The target is a thiamine phosphate synthase/TenI domain-containing protein from Pseudomonadota, possibly just one domain of it: MTLAEVSTQLNSANNNKLPPIMFLTDEHRVQDPLTICRYLPPGTGIILRDYNSPNRKNLAAQLSKIATKYKLILFVGDDMELALKIGAKGVHYRENTIQGGEARKNTNLIITSSAHSFAAIQKASEAGADAVILSPVFKTKSNLNKAPLGISLFSKWVAKSPLPVYPLGGITSHNAHLLLSSKAAGLAAIEGVVEEFYSPRET

The starting binder is a nanobody: QVQLVESGGGLVQAGGSLRLSCAASGFTISDGSMYWYRQAPGKEREWVAAIRKYRSVTEYADSVKGRFTISRDNAKNTVYLQMNSLKPEDTAVYYCYVKLWENYWGQGTQVTVSA

A model of the two together, with the target as the first chain:
């Protein structure tokens, strides 16, 4: 099964109105997020991370235009002011960075947060998040020092969560089907999205 | 087609109680998190309470914690706000709110707490 097929089944089974797929940018692992977004299914979420990129604000503005054109849902990482300026649909916060008063006040925005523990899920809910991205579910090259949650623990925490939960970390078309037994809201990925939707082998 | 209709507001003396209702149509309330907000005259709208989609986890603003209780009845597709130990500072228009693919607000119901 593809990421798209698995994410659609998870999203529909939980009657979740948020994006089935969350694509996270990464300034080191994803070289051309603008081009990749042209190939994403309509309704896909894009989470702009690239926190240290000197061109971040320009990339955000360009992603906003592409998101409108291709019917994608743009989230800006950590920066509520930038999100509002460019007309993004949401803000994504790194773990424990949500400013709860601002999240509750800005009802027109979708608020997501990273989480690495069940306590972080609870804290994100209390701070006003609409969904969490829980990682790492599988072993990843980018975080060798952190044990993955695995399917069993991930599924246990999702079942107890007050919020919709998206798995992140090592998710590809080869292992996404293992998450069908969970109550996840959809899927989040970085390289796995690029691999499924964008094939620049000829470019 | 999503509609939220609040009721149960009124005039009450300080220390009294009221229960607000929010009848929903055009969607099933168990599919989303449900919220109460309020707006006092000349003030910005502020969050009061939430009941989360999953496990009915409830959350409250510090100003109402311990006095207000949010609940829902899925069979009636209705959300409630039980307000106890009311204070003059609780005087406001109370709004039911849901965030789905878009934002939906009720018309509001007036709560007036006299000293």
């Amino acid at each position: 099964m593809t990421l798209a097929e698995v994410s659609t089944q998870l999203n529909s089974a939980n009657n979740n109105k948020l994006p089935p797929i969350m694509f996270l940018t990464d300034e080191h692992r994803v070289q051309d997020p603008l081009t990749i977004c042209r190939y994403l299914p309509p309704g896909t979420g894009i989470i702009l991370r690239d926190y240290n990129s000197p061109n971040r604000k320009n990339l955000a503005a360009q992603l906003s235009k592409i998101a409108t054109k291709y019917k994608l849902i743009l989230f800006v990482g950590d920066d509520m002011e930038l999100a509002l300026k460019i007309g993004a649909k949401g803000v994504h916060y790194r773990e424990n960075t949500i400013q709860g008063g601002e999240a509750r006040k800005n009802t027109n925005l979708i608020i997501t947060s990273s989480a690495h523990s069940f306590a972080a899920i609870q804290k994100a809910s209390e701070a006003g998040a609409d969904a969490v991205i829980l990682s790492p579910v599988f072993k990843t090259k980018s975080n060798l020092n952190k044990a993955p949650l695995g399917i069993s623990l991930f599924s246990k925490w999702v079942a107890k969560s007050p919020l919709p939960v998206y798995p992140l970390g090592g998710i590809t078309s080869h292992n996404a089907h293992l998450l069908l037994s969970s109550k996840a809201a959809g899927l989040a990925a970085i390289e796995g999205v690029v691999e499924e939707f964008y094939s620049p082998r000829e470019t | 087609q999503v509609q939220l209709v609040e009721s149960g507001g009124g005039l009450v003396q300080a220390g009294g109680s009221l229960r607000l209702s929010c009848a929903a149509s055009g969607f099933t309330i168990s599919d989303g998190s449900m919220y109460w907000y309020r707006q006092a005259p000349g003030k910005e709208r502020e969050w009061v309470a939430a009941i989360r989609k999953y496990r009915s986890v409830t959350e409250y603003a510090d100003s109402v914690k311990g006095r207000f209780t949010i609940s829902r009845d899925n069979a009636k597709n209705t959300v409630y706000l039980q307000m106890n130990s009311l204070k003059p500072e609780d005087t406001a228009v109370y709004y039911c709110y849901v965030k789905l693919w878009e934002n939906y607000w009720g018309q509001g119901t007036q709560v007036t707490v006299s000293a």

Numbering runs sequentially along each chain, not by an antibody scheme. Every structure and outcome here comes from computation, and none has been measured in an assay.

In the starting model, the binder's CDR2 loop lies against target S125 and P162 to P164, while CDR3 meets target T107 to L109, D130 and K17. CDR1 touches target N15. The framework takes part too: binder W47 rests on target R104, binder E44 pairs with target K105, and binder Y37 and W105 lie against target T107. All substitutions are in the binder.

Round 1 makes E102->D and N103->S in CDR3. E102 has no steady contact, while N103 hydrogen-bonds to target N108 and the backbone of target T107. The variant shows better predicted binding and becomes the best design so far. S103 keeps the backbone bond, D102 grazes target K89, and binder W101 now leans on that lysine, although binder D31 stops packing against target N15. The shorter side chains may let the loop settle toward the lysine, but neither substitution can be credited alone.

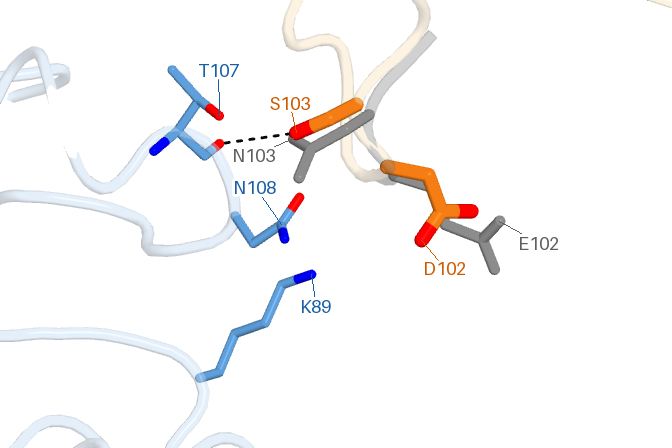
E102->D and N103->S near target K89, T107 and N108, with old side chains gray, new ones orange and target residues blue. Throughout, dashed lines are the polar contacts of just the one model drawn; some don't hold up in repeat predictions, and the text doesn't count them.

Round 2 combines R52->T, Y54->I, Y97->Q and S103->Q. In CDR2, R52 hydrogen-bonds to target S125 and A129, and Y54 covers target P162, L163 and P164. In CDR3, Y97 and S103 both bond to the backbone of target T107. Scoring suggests much poorer binding than for the best design so far, and the set is dropped. The variant cannot be placed reliably on the target, perhaps because so many contacting side chains change at once.

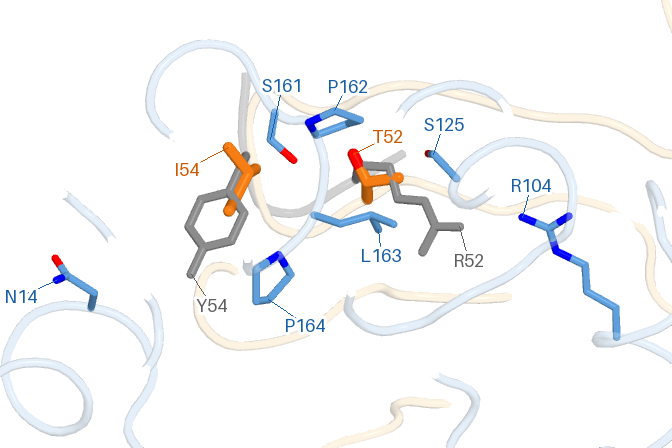
R52->T and Y54->I near target R104, S125 and P162 to P164.

Round 3 pairs Y35->G with Y54->R. Y35, in CDR1, only brushes target R104 and D130, whereas Y54 lies across target P162 to P164. The predicted binding outlook is strongly negative, so neither is kept. No dependable binding geometry emerges. Glycine may leave a cavity, and arginine may suit the nonpolar patch poorly, but these effects cannot be separated.

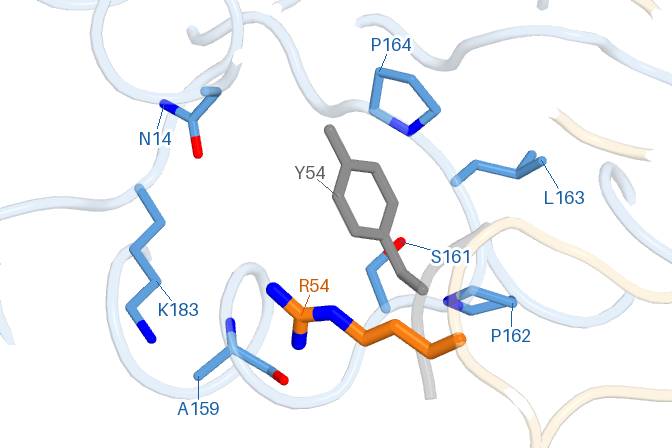
Y54->R laid onto the earlier pose, near target P162 to P164 and K183.

Round 4 tries T58->I, at a CDR2 position with no steady target contact. For binding to the target, it is predicted to be highly detrimental, and it is set aside. The binder's placement becomes uncertain, which the contacts do not explain.

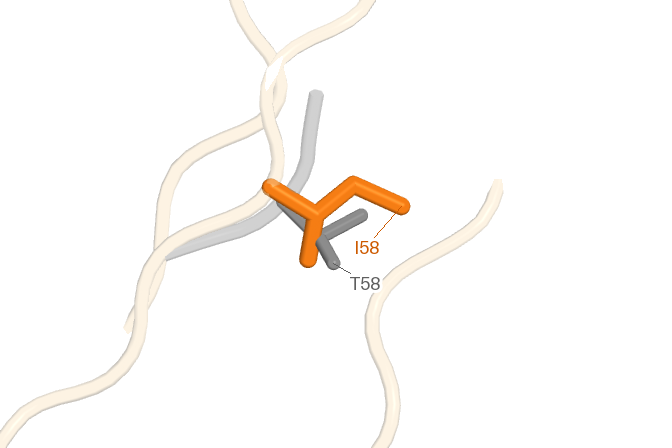
T58->I laid onto the earlier pose, with no target residue close enough to draw.

Round 5 makes R52->S and E59->F in CDR2. Besides its hydrogen bonds, R52 touches target P162 and L163 and sits near the like charge of target R104. E59 forms a salt bridge with that target arginine and bonds to target S125. Predicted binding is sharply reduced, and the pair is discarded. There is no trustworthy complex to inspect, but dismantling the polar network around target S125 plausibly costs more than relieving the charge repulsion gains.

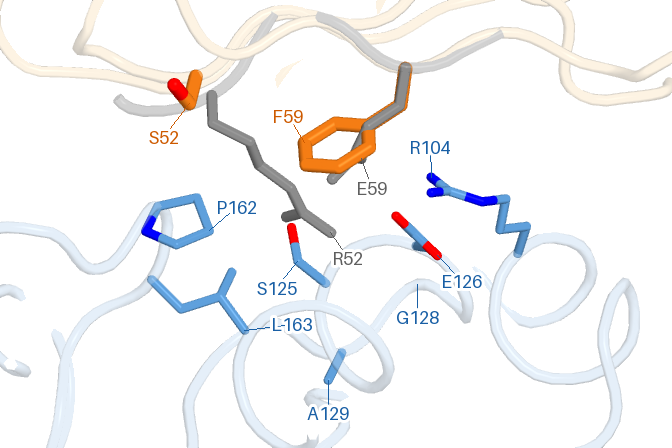
R52->S and E59->F laid onto the earlier pose, near target R104, S125 and A129.

Round 6 tests Y54->V and D102->Q. Y54 covers target P162 to P164, and D102 just reaches target K89. The variant shows far poorer predicted binding and is not kept. Its position on the target is unresolved. Aromatic rings stack well against proline, so valine may be a poor stand-in, though the lost charge could also matter.

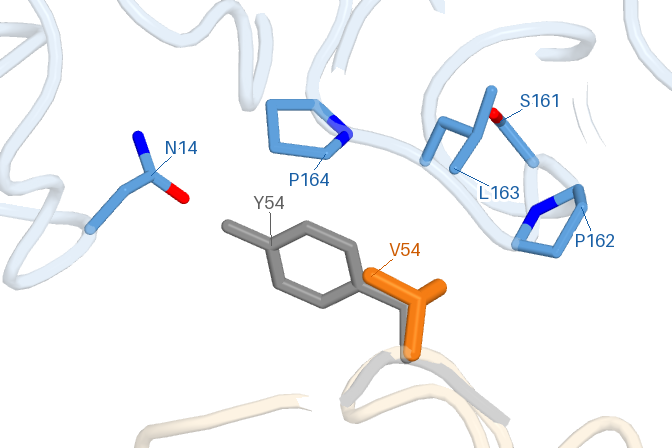
Y54->V laid onto the earlier pose, near target S161 to P164.

Round 7 brings D31->R, A50->H, Y54->W and Y97->W. D31 bonds to target N15, A50 grazes target R104, Y54 rests on the target's proline patch, and Y97 packs against and bonds to target T107. Scoring suggests much weaker binding, so the round 1 design stands. The model finds no convincing arrangement. All four side chains grow, which makes crowding a possible cause.

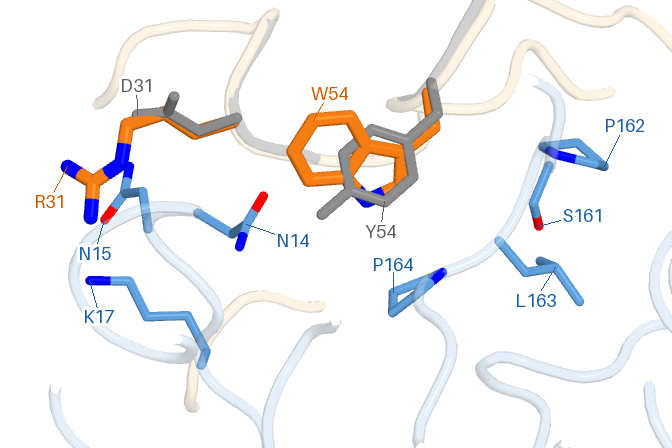
Y54->W and D31->R laid onto the earlier pose, near target N15, K17 and P162 to P164.

Round 8 makes S56->G, V57->T, T58->I and S103->G. S56 and T58 have no steady contacts, V57 touches target P162, and S103 bonds to the backbone of target T107. The predicted binding outlook is positive, and all four enter the best design so far.

T57 still touches target P162 and adds a hydrogen bond to its backbone, while G103 merely brushes target N108. Binder R55 moves from target K160 to A159 and bonds to the backbone of target V158 and S161. Binder D31 loses its bond to target N15, and binder R52 its packing against target P162. Threonine offers valine's shape with a hydroxyl, which may help. I58, still out of contact, is now tolerated despite round 4, possibly because the nearby glycine loosens the loop.

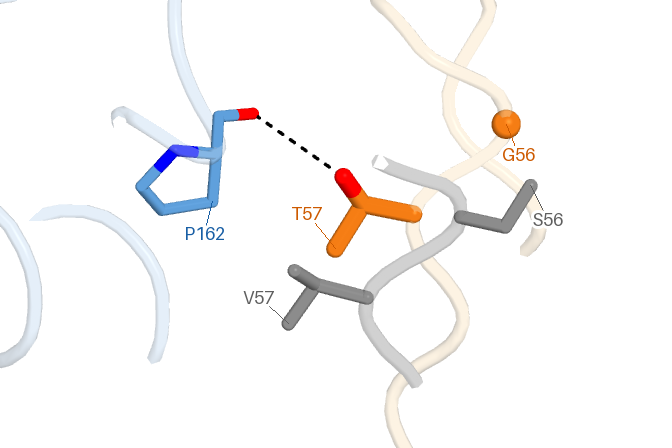
V57->T and S56->G near target P162.

Round 9 tries D102->E. In the best design so far, D102 forms a salt bridge with target K89. For binding, the substitution is predicted to be detrimental, so aspartate stays. E102 makes no steady contact, and binder W101 loses both its packing and its backbone bond to target K89. Since the charge is the same, the extra methylene probably spoils the fit.

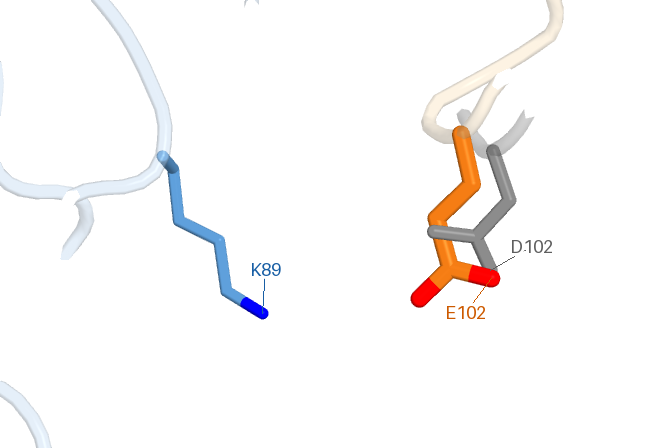
D102->E beside target K89.

Round 10 pairs Y97->T with W101->F in CDR3. Y97 holds target T107, while W101 lies against target K17, I73, K89 and I110. Predicted binding is about unchanged, and the pair is not adopted. F101 keeps the packing against target I73, K89 and I110. T97 loses contact, but binder K99 and W105 make new contacts with target T107. A smaller aromatic ring seems adequate, and neighbors may compensate for the tyrosine.

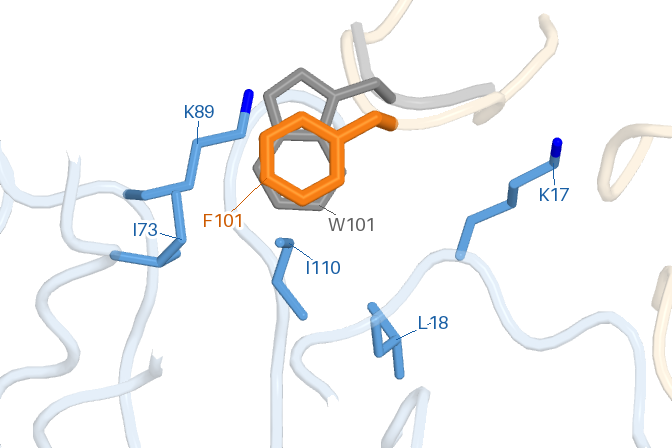
W101->F among target K17, L18, I73, K89 and I110.

Round 11 makes T57->I and Y97->P. Each old residue supplies packing and a hydrogen bond, T57 to target P162 and Y97 to target T107. The variant shows much poorer predicted binding and is dropped. I57 packs without bonding, and P97 has no steady contact. Binder W101 and D102 lose their polar links to target K89, and W101 leaves target I73. Proline may distort the base of CDR3, but the missing hydroxyl at binder position 57 is also a candidate.

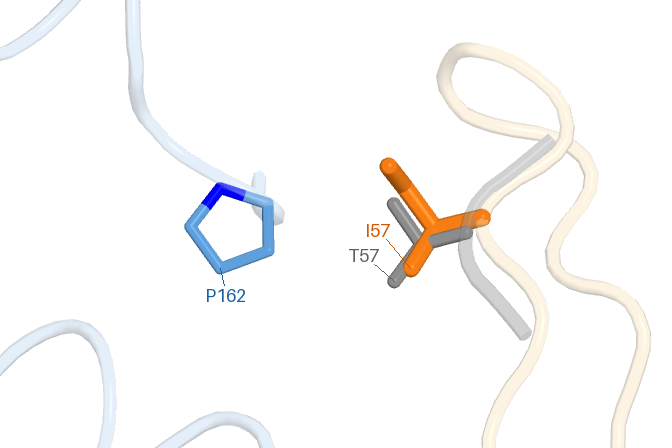
T57->I beside target P162.

Round 12 tests Y54->S and T57->S. Y54 spans target P162 to P164, and T57 touches and bonds to target P162. Scoring suggests far poorer binding, and neither is retained. The binder has no well-defined placement. Serine keeps a hydroxyl at both positions, so the loss of carbon surface for packing is a likely explanation.

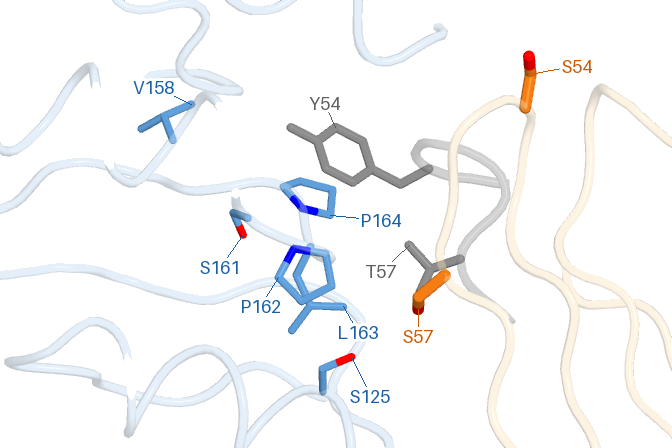
Y54->S and T57->S laid onto the earlier pose, near target S125 and P162 to P164.

Round 13 tries W101->Q alone. The tryptophan packs against target K17, I73, K89 and I110, and its backbone bonds to target K89. The computed binding outlook is strongly negative, so W101 stays. Q101 holds no steady contact, and binder D102 loses its salt bridge, although binder Y97 gains a bond to target T107. Read alongside round 10, this suggests that the target's isoleucines and lysine stems need a broad nonpolar partner.

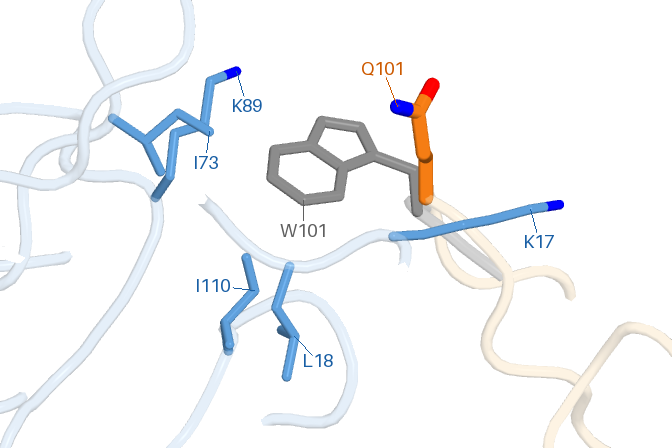
W101->Q among target K17, L18, I73, K89 and I110.

Round 14 makes T57->I by itself, replacing the threonine that touches target P162 and bonds to its backbone. For binding, it is predicted to be highly detrimental, and it is not kept. I57 still packs but loses the bond, so round 11's decline need not have come from proline. Because valine served in earlier designs, isoleucine's extra bulk may matter along with the missing hydroxyl.

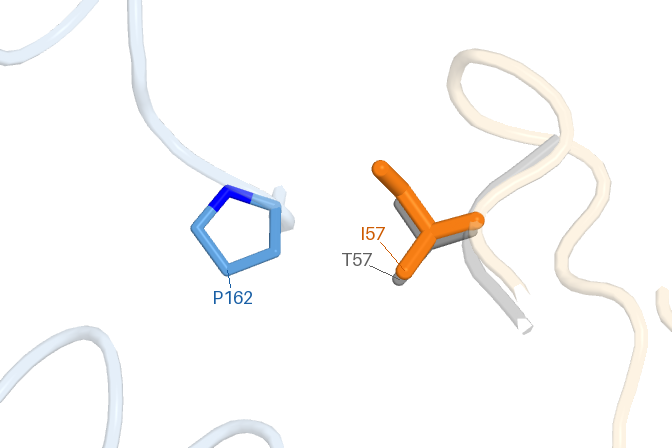
T57->I next to target P162.

Round 15 reverses a charge in CDR2 with K53->D. The lysine rests against target N15. Predicted binding is improved, and this becomes the best design so far. D53 forms a salt bridge with target K17, and the backbone of binder D31 gains a hydrogen bond to the same residue. The likely reason is complementarity: an acid suits the surroundings of a target lysine better than another lysine does.

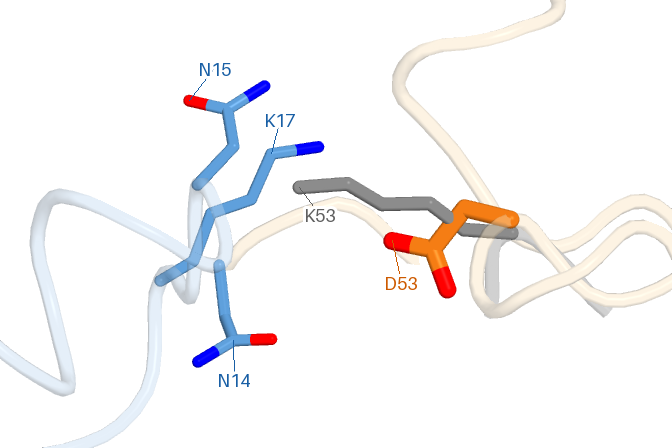
K53->D near target N14, N15 and K17.

Round 16 combines D31->E and Y54->W. D31 bonds through its backbone to target K17, and Y54 covers target P162 to P164. The variant shows poorer predicted binding and is set aside. W54 leaves that patch to bond with the backbone of target N14, and binder R55 shifts from target A159 onto L163 and P164. E31 only grazes target K17, and binder D53 loses its salt bridge. Both substitutions look conservative, yet their added size appears to rearrange CDR2.

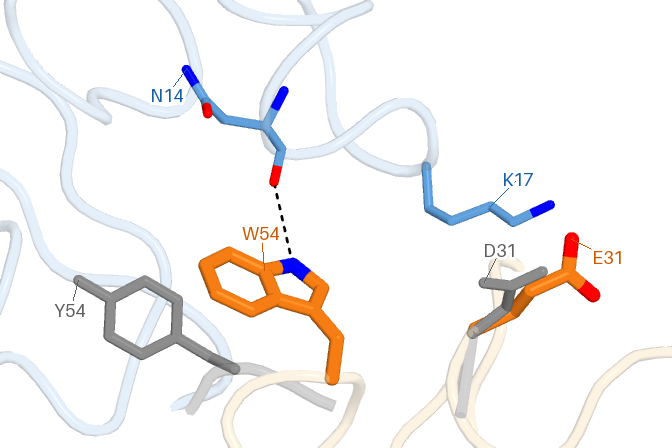
Y54->W and D31->E near target N14 and K17, with the old binder laid onto the new pose.

Round 17 tries I29->V, at a CDR1 position with no steady target contact. Scoring suggests essentially unchanged binding, and isoleucine stays. V29 makes no steady contact either, so trimming one carbon here probably matters little to the interface.

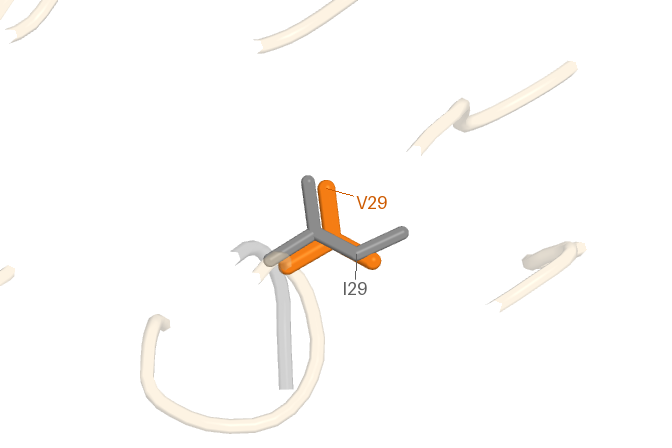
I29->V, with no target residue close enough to draw.

The best design overall is the one from round 15: QVQLVESGGGLVQAGGSLRLSCAASGFTISDGSMYWYRQAPGKEREWVAAIRDYRGTIEYADSVKGRFTISRDNAKNTVYLQMNSLKPEDTAVYYCYVKLWDGYWGQGTQVTVSA

It carries K53->D, S56->G, V57->T, T58->I, E102->D and N103->G. Its interface is modelled with confidence, and it is predicted to bind far better than the starting nanobody.

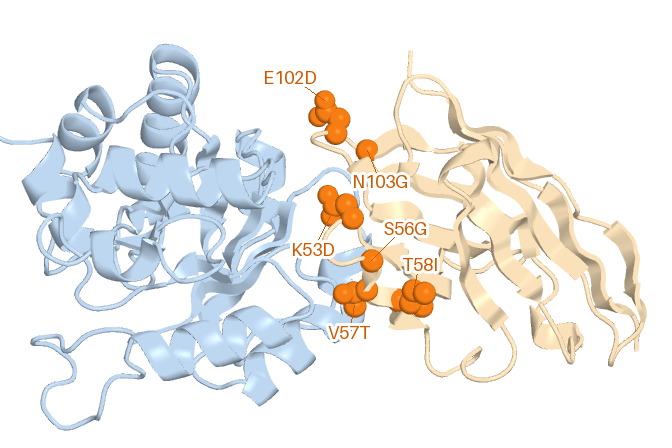
The whole final complex, with the target pale blue, the binder pale orange and side chains that differ from the start as orange spheres.

For this target, the predictions favor two aromatic anchors. Binder position 54 suits tyrosine, lying over target P162 to P164. Every variant replacing it fares worse, though none changes it alone. Binder position 101 suits tryptophan, or apparently phenylalanine, against target I73 and K89. Beside each anchor, the predictions favor an aspartate facing a lysine: binder D53 with target K17, and binder D102 with target K89.

They also favor threonine at binder position 57, against target P162. Its hydrogen bond is absent from the final model, so its size may count as much as its polarity. Binder R52 and E59 around target S125 look worth preserving, although they are changed only in combinations. Binder R55 along the target backbone, binder K99 on target D130 and the framework contacts with target R104, K105 and T107 complete the interface but are never varied. Binder positions 29, 97 and 103 appear to allow some latitude.

The predictions argue against glutamine at binder position 101, isoleucine at 57, the longer glutamate at 102 and lysine at 53. They also counsel care with residues that never touch the target: isoleucine at binder position 58 is tolerated only in the company of other substitutions.